Substitutions in an antibody against an Enterobacter cloacae tetratricopeptide repeat protein

The starting design is an antibody Fv, modelled against the helices and loops of a tetratricopeptide repeat protein from Enterobacter cloacae.

Target: MRLLFFLFIISATSCVSQPTNIDLATETNADDLYTIANMYSSGFGAPKDIGTAFKLYEKAARLGNVDAQLAVGDFYYDGTEVQRSYSKARYWYEKSARGGNAISQSNLGYMYLNGEGVSVDNKPARFWFELAVKQGDPAAECFFGV

Starting design: VH: EVQLQESGAELMKPGASVKISCKATGYDITKYWMEWIKQRPGHSLEWIGEINPEDGETYYNEKVKGKVTFTADASSNTAYMQLSSLTSEDSAVYYCARIGPGKNYWGQGTTLTVSS VL: DIELTQSPATLSVTPGDSVSLSCRASQSVYNRLHWYQQKSHESPRLLIKYANELASGIPSRFSGSGSGTDFTLSINSVETEDFGVYFCQQRYRSRRTFGGGTKLDIK

Numbering runs sequentially along each chain. Binder residues are marked heavy or light; all others are the target's. Heavy Glu35 and Glu50 form salt bridges with Arg84, while heavy Trp33 and Tyr59 rest against Tyr86. Light Arg32 and Arg91 pair with Asp74 and Asp78, respectively. All structures and binding outcomes here are computed, not measured.

1. If the starting design acquires heavy isoleucine 99 to leucine and light arginine 32 to leucine, which way does predicted binding move? Sharply downward. Heavy Ile99 only grazes the target, but light Arg32 pairs with Asp74, which leucine cannot do. The mutant has no reliable pose, so the lost charge is only a suspect.

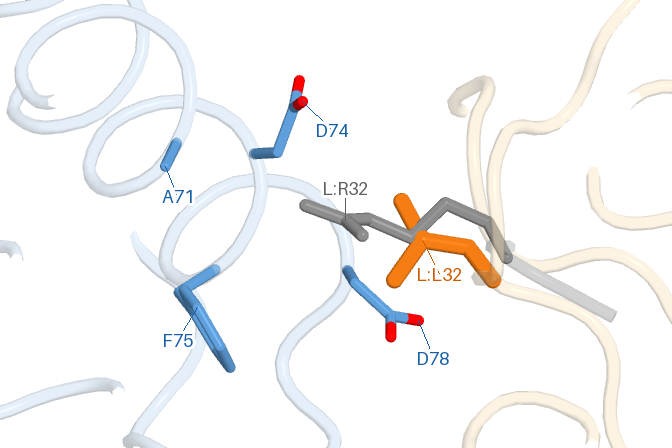
Light arginine 32 to leucine, overlaid on the earlier pose near Asp74 and Asp78, with the old side chain gray, the new orange and target residues blue. The close-ups each come from a single predicted structure, whose polar contacts are dashed; a bond that most other predictions lack is treated as absent in the text.

2. Suppose heavy tyrosine 59 to histidine and heavy proline 101 to leucine are introduced. What happens to predicted binding? Little changes. Heavy His59 still touches Tyr86 but gives up Glu116 and the hydrogen bond to Gly117. Heavy Leu101 lies along Gly79 to Val82 and adds a backbone hydrogen bond to Gly79, perhaps compensating. Neither substitution is kept.

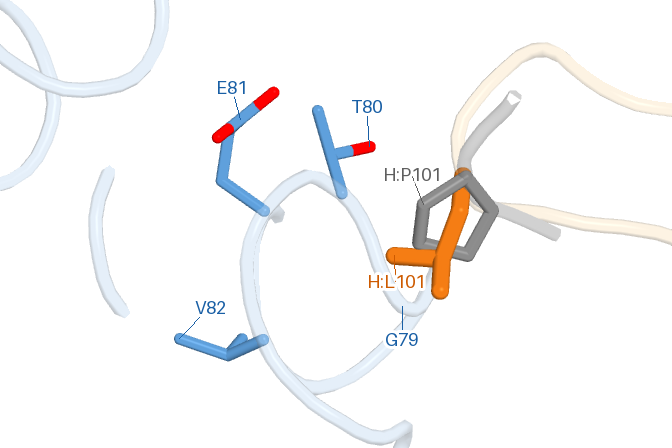
Heavy proline 101 to leucine beside Gly79 through Val82, with the old binder overlaid on the new pose.

3. Is predicted binding lower or higher after heavy glycine 100 to serine and light serine 94 to histidine? Higher. Heavy position 100 barely meets the target either way. Light His94, in CDR-L3, keeps serine's hydrogen bonds to Tyr77 and Glu116, adds a backbone bond to Glu116 and reaches Asn114. The larger polar ring may fill this site better, though heavy Ile99 also gains a backbone bond to Arg84. This mutant becomes the working design.

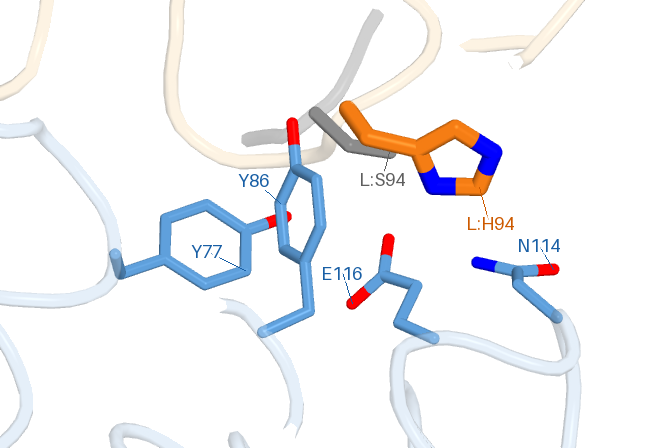
Light serine 94 to histidine among Tyr77, Tyr86, Asn114 and Glu116.

4. Would light tyrosine 50 to alanine and light histidine 94 to alanine make the binder better? Probably not; it is predicted to be worse. Light Ala50 loses tyrosine's hydrogen bond to Asp78, and light Ala94 no longer bonds to Glu116 or reaches Asn114. Removing polar groups from these acidic partners plausibly explains the decline. Both are dropped.

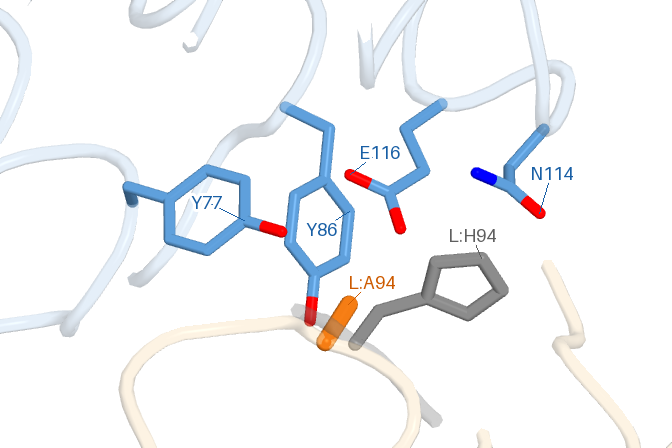
Light histidine 94 to alanine near Tyr77, Tyr86, Asn114 and Glu116.

5. If the working design acquires light serine 28 to aspartate and light tyrosine 30 to phenylalanine, where does predicted binding go? Steeply down, with no dependable pose. Phenylalanine lacks the hydroxyl that light Tyr30 offers Asp137, and light Asp28 would bring a negative charge near that same acid. Either could be responsible, and neither stays.

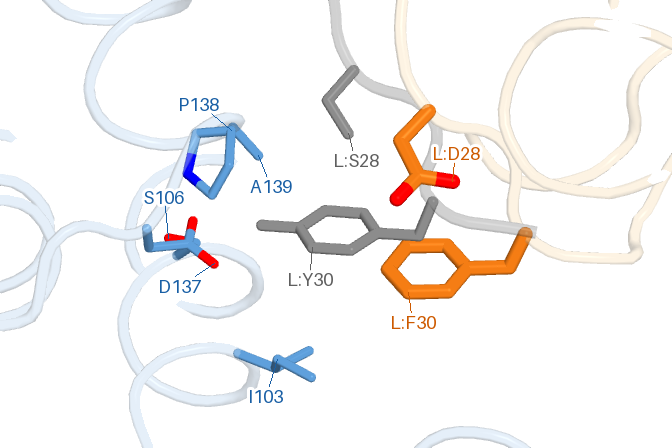
Light serine 28 to aspartate and tyrosine 30 to phenylalanine near Ile103, Asp137, Pro138 and Ala139.

6. Suppose heavy proline 101 to serine and light arginine 93 to serine are made. What happens to binding? It is expected to weaken greatly. Heavy Pro101 rests on Asp78 and Thr80, while light Arg93 bonds to Asn107, lies against Tyr110 and pairs with Glu116. Serine is probably too short to replace that arginine, but the mutant gives no trustworthy pose to check. Both are discarded.

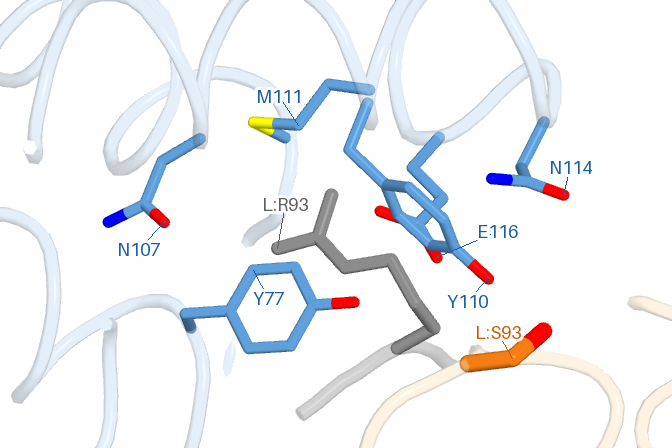
Light arginine 93 to serine near Asn107, Tyr110 and Glu116.

7. Is modelled binding lower or higher after heavy proline 101 to arginine and light arginine 32 to tyrosine? Far lower, and the pose is uncertain. Light Arg32 now bridges Asp74 and Asp78, whose charges tyrosine cannot balance. Arginine might also fit poorly where heavy Pro101 sits in CDR-H3. The working design stands.

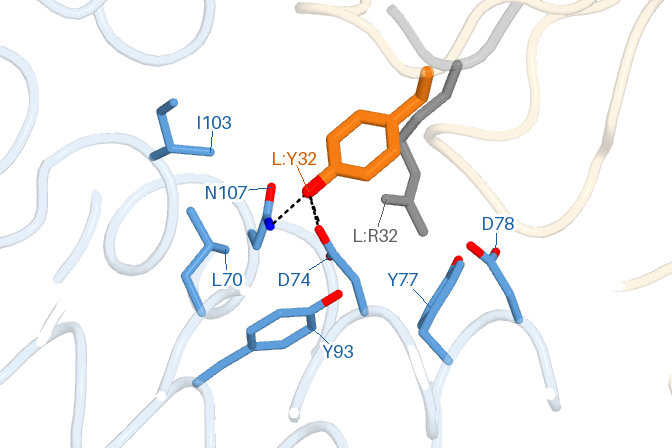
Light arginine 32 to tyrosine near Asp74, Tyr77 and Asp78.

8. Would light serine 28 to glutamine and light tyrosine 30 to arginine improve the binder? Yes, by prediction. In CDR-L1, light Gln28 settles against Pro138 and Ala139, which serine only brushed. Light Arg30 keeps the contact with Ile103 and replaces a hydrogen bond to Asp137 with a salt bridge. Longer reach and complementary charge may both help. Both join the working design.

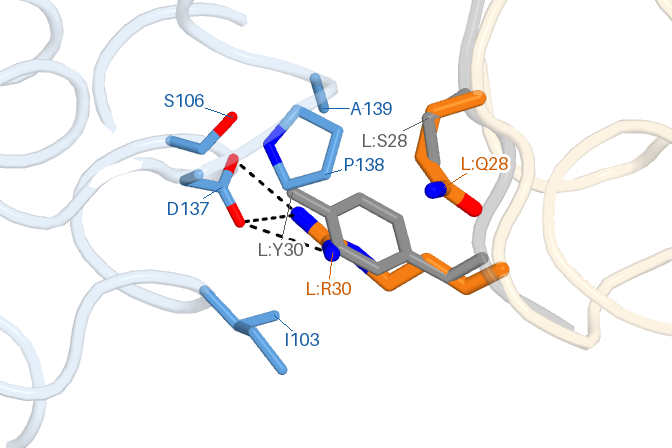
Light serine 28 to glutamine and tyrosine 30 to arginine beside Ile103, Asp137, Pro138 and Ala139.

9. If heavy glutamate 35 to phenylalanine and light arginine 30 to leucine come next, which way does predicted binding move? Far downward, leaving no credible pose. Hydrophobic side chains replace the charged partners of Arg84 and Asp137, presumably leaving those target charges unsatisfied. Neither is retained.

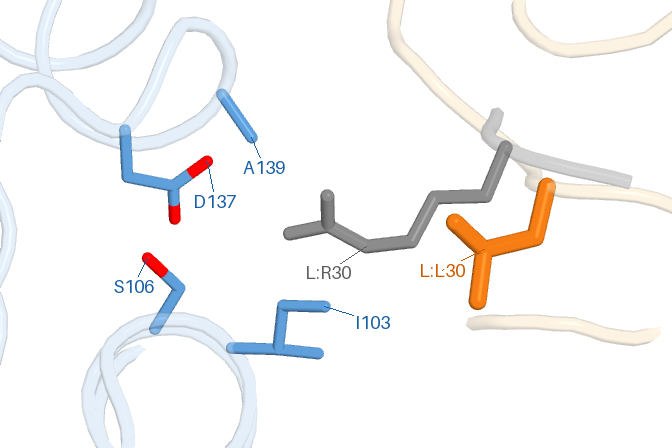
Light arginine 30 to leucine near Ile103 and Asp137.

10. Suppose heavy aspartate 28 to threonine and light glutamine 27 to histidine are introduced. What happens to predicted binding? It improves. Heavy position 28 has no lasting target contact either way, and light position 27 touches Cys142 before and after. Light Tyr92 gains Tyr110, while light His94 trades Tyr86 for Asn114. These shifts do not clearly explain the gain. Both substitutions are carried forward.

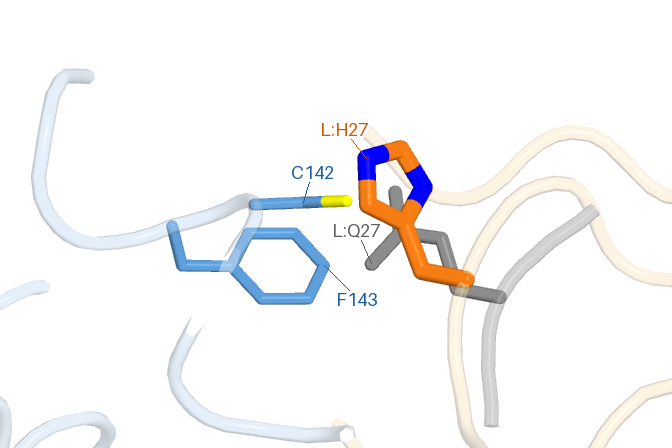
Light glutamine 27 to histidine beside Cys142 and Phe143.

11. Is predicted binding lower or higher after heavy tyrosine 59 to tryptophan and light arginine 32 to asparagine? Much lower, with no settled pose. Tryptophan lacks the hydroxyl available for bonding to Gly117, and asparagine cannot form salt bridges with Asp74 and Asp78. Every mutant lacking light Arg32 so far fares badly, suggesting its charge matters, though each carries another substitution. Both are rejected.

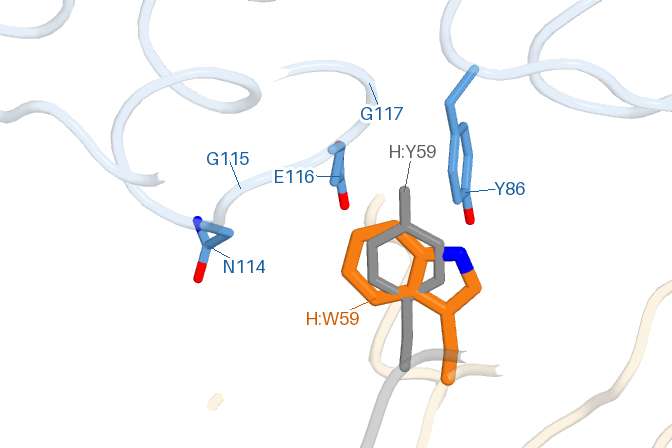
Heavy tyrosine 59 to tryptophan near Tyr86, Glu116 and Gly117.

12. Would heavy glycine 102 to glutamate and light tyrosine 92 to serine make the binder better? Probably not; the prediction is about level. Heavy Glu102 approaches the like-charged Glu81, and light Ser92 loses tyrosine's contacts with Asn107, Tyr110 and Ala139. Light Arg30 switches from Asp137 to Asp74. Why this costs so little is unclear. Neither substitution is adopted.

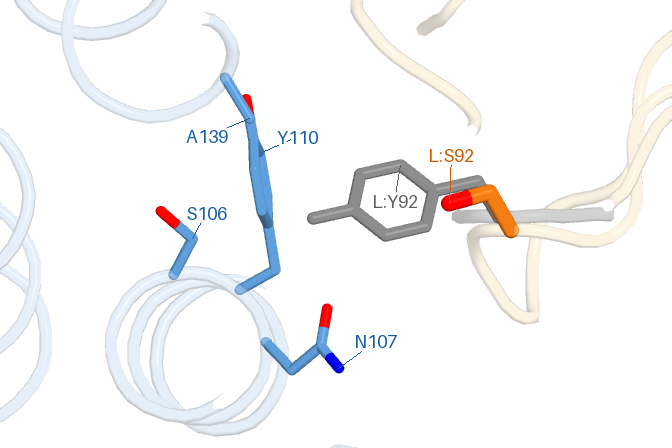
Light tyrosine 92 to serine near Asn107, Tyr110 and Ala139.

13. If the working design acquires light histidine 27 to isoleucine and light tyrosine 92 to isoleucine, where does predicted binding go? Downward. Light Ile27 still touches Cys142, while light Ile92 loses Asn107, Tyr110 and Ala139. The serine mutant loses those too without declining, so isoleucine's branched shape or the change at light 27 may matter. Both are set aside.

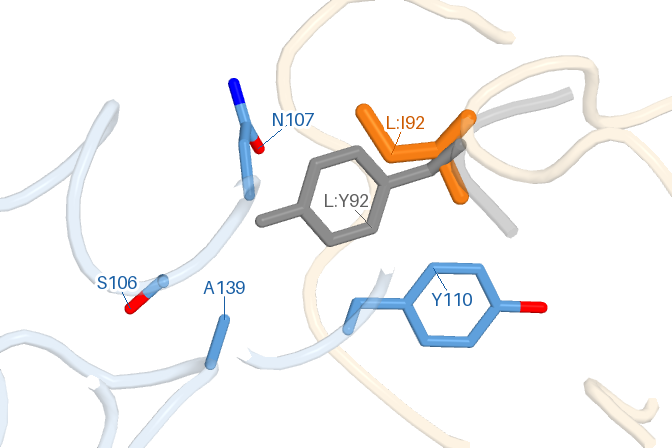
Light tyrosine 92 to isoleucine near Asn107, Tyr110 and Ala139.

14. Suppose heavy glutamate 54 to lysine and heavy glycine 102 to glutamate are made. What happens to predicted binding? Hardly anything. Heavy Lys54 gives up glutamate's hydrogen bond to Gln83. Heavy Glu102 bonds to the backbone of Glu81 but sits near its negative charge, so gains and losses may cancel. The working design is unchanged.

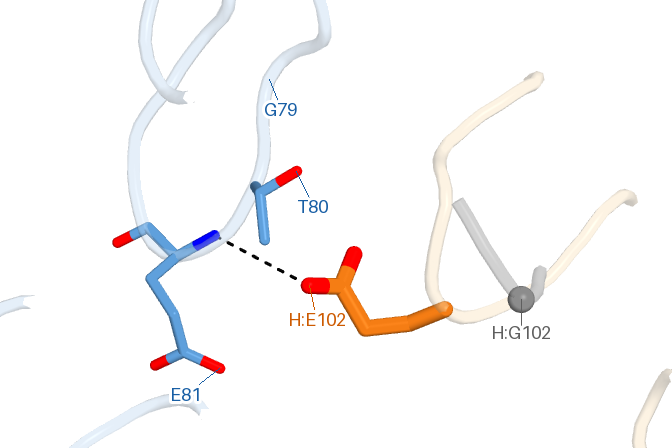
Heavy glycine 102 to glutamate beside Gly79, Thr80 and Glu81.

15. Is predicted binding lower or higher after heavy glutamate 50 to lysine and light arginine 30 to tyrosine? Far lower, without a convincing pose. Heavy Glu50 pairs with Arg84 and bonds to Tyr86; lysine would face Arg84 with a like charge. Light Tyr30 forfeits the Asp137 salt bridge, but earlier designs accommodate it, making the charge reversal the likelier cause. Neither is kept.

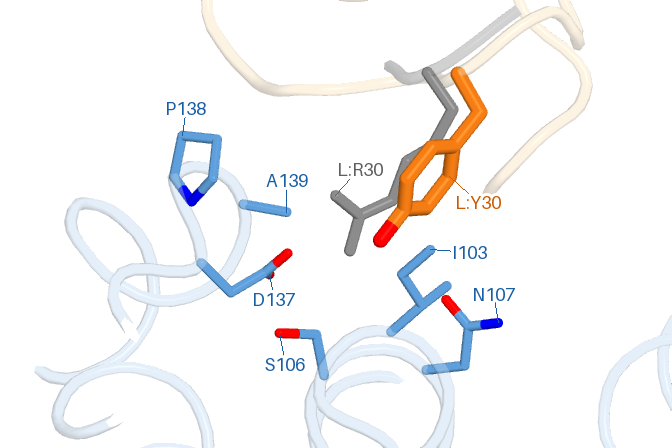
Light arginine 30 to tyrosine, overlaid on the earlier pose near Ile103 and Asp137.

The best design is mutant 10, with a confidently modelled interface and far better predicted binding than the start. It carries heavy Thr28 and Ser100 and light His27, Gln28, Arg30 and His94.

Final design: VH: EVQLQESGAELMKPGASVKISCKATGYTITKYWMEWIKQRPGHSLEWIGEINPEDGETYYNEKVKGKVTFTADASSNTAYMQLSSLTSEDSAVYYCARISPGKNYWGQGTTLTVSS VL: DIELTQSPATLSVTPGDSVSLSCRASHQVRNRLHWYQQKSHESPRLLIKYANELASGIPSRFSGSGSGTDFTLSINSVETEDFGVYFCQQRYRHRRTFGGGTKLDIK

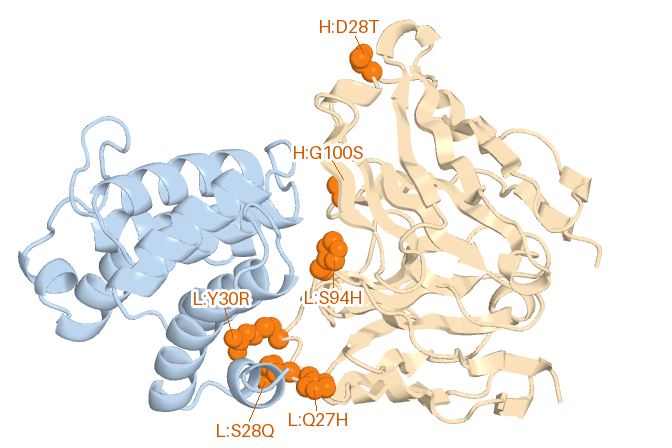
The final complex, with the target pale blue, the binder pale orange and side chains that differ from the start as orange spheres.

Because substitutions come in pairs, individual preferences remain inferences. The predictions favor complementary charge: glutamates at heavy 35 and 50 for Arg84, arginine at light 32 for Asp74 and Asp78, and arginine at light 30 for Asp137. They also favor tyrosine at light 50 for Asp78, arginine at light 93 against Tyr110, histidine at light 94 for Glu116, and glutamine at light 28 over Pro138 and Ala139, with heavy Trp33 and Tyr59 covering Tyr86. Heavy 54 and 102 appear more tolerant. They disfavor replacing the salt-bridging residues with uncharged ones, trimming light 50 and 94 to alanine, and placing like charges beside Arg84 at heavy 50 or near Asp137 at light 28.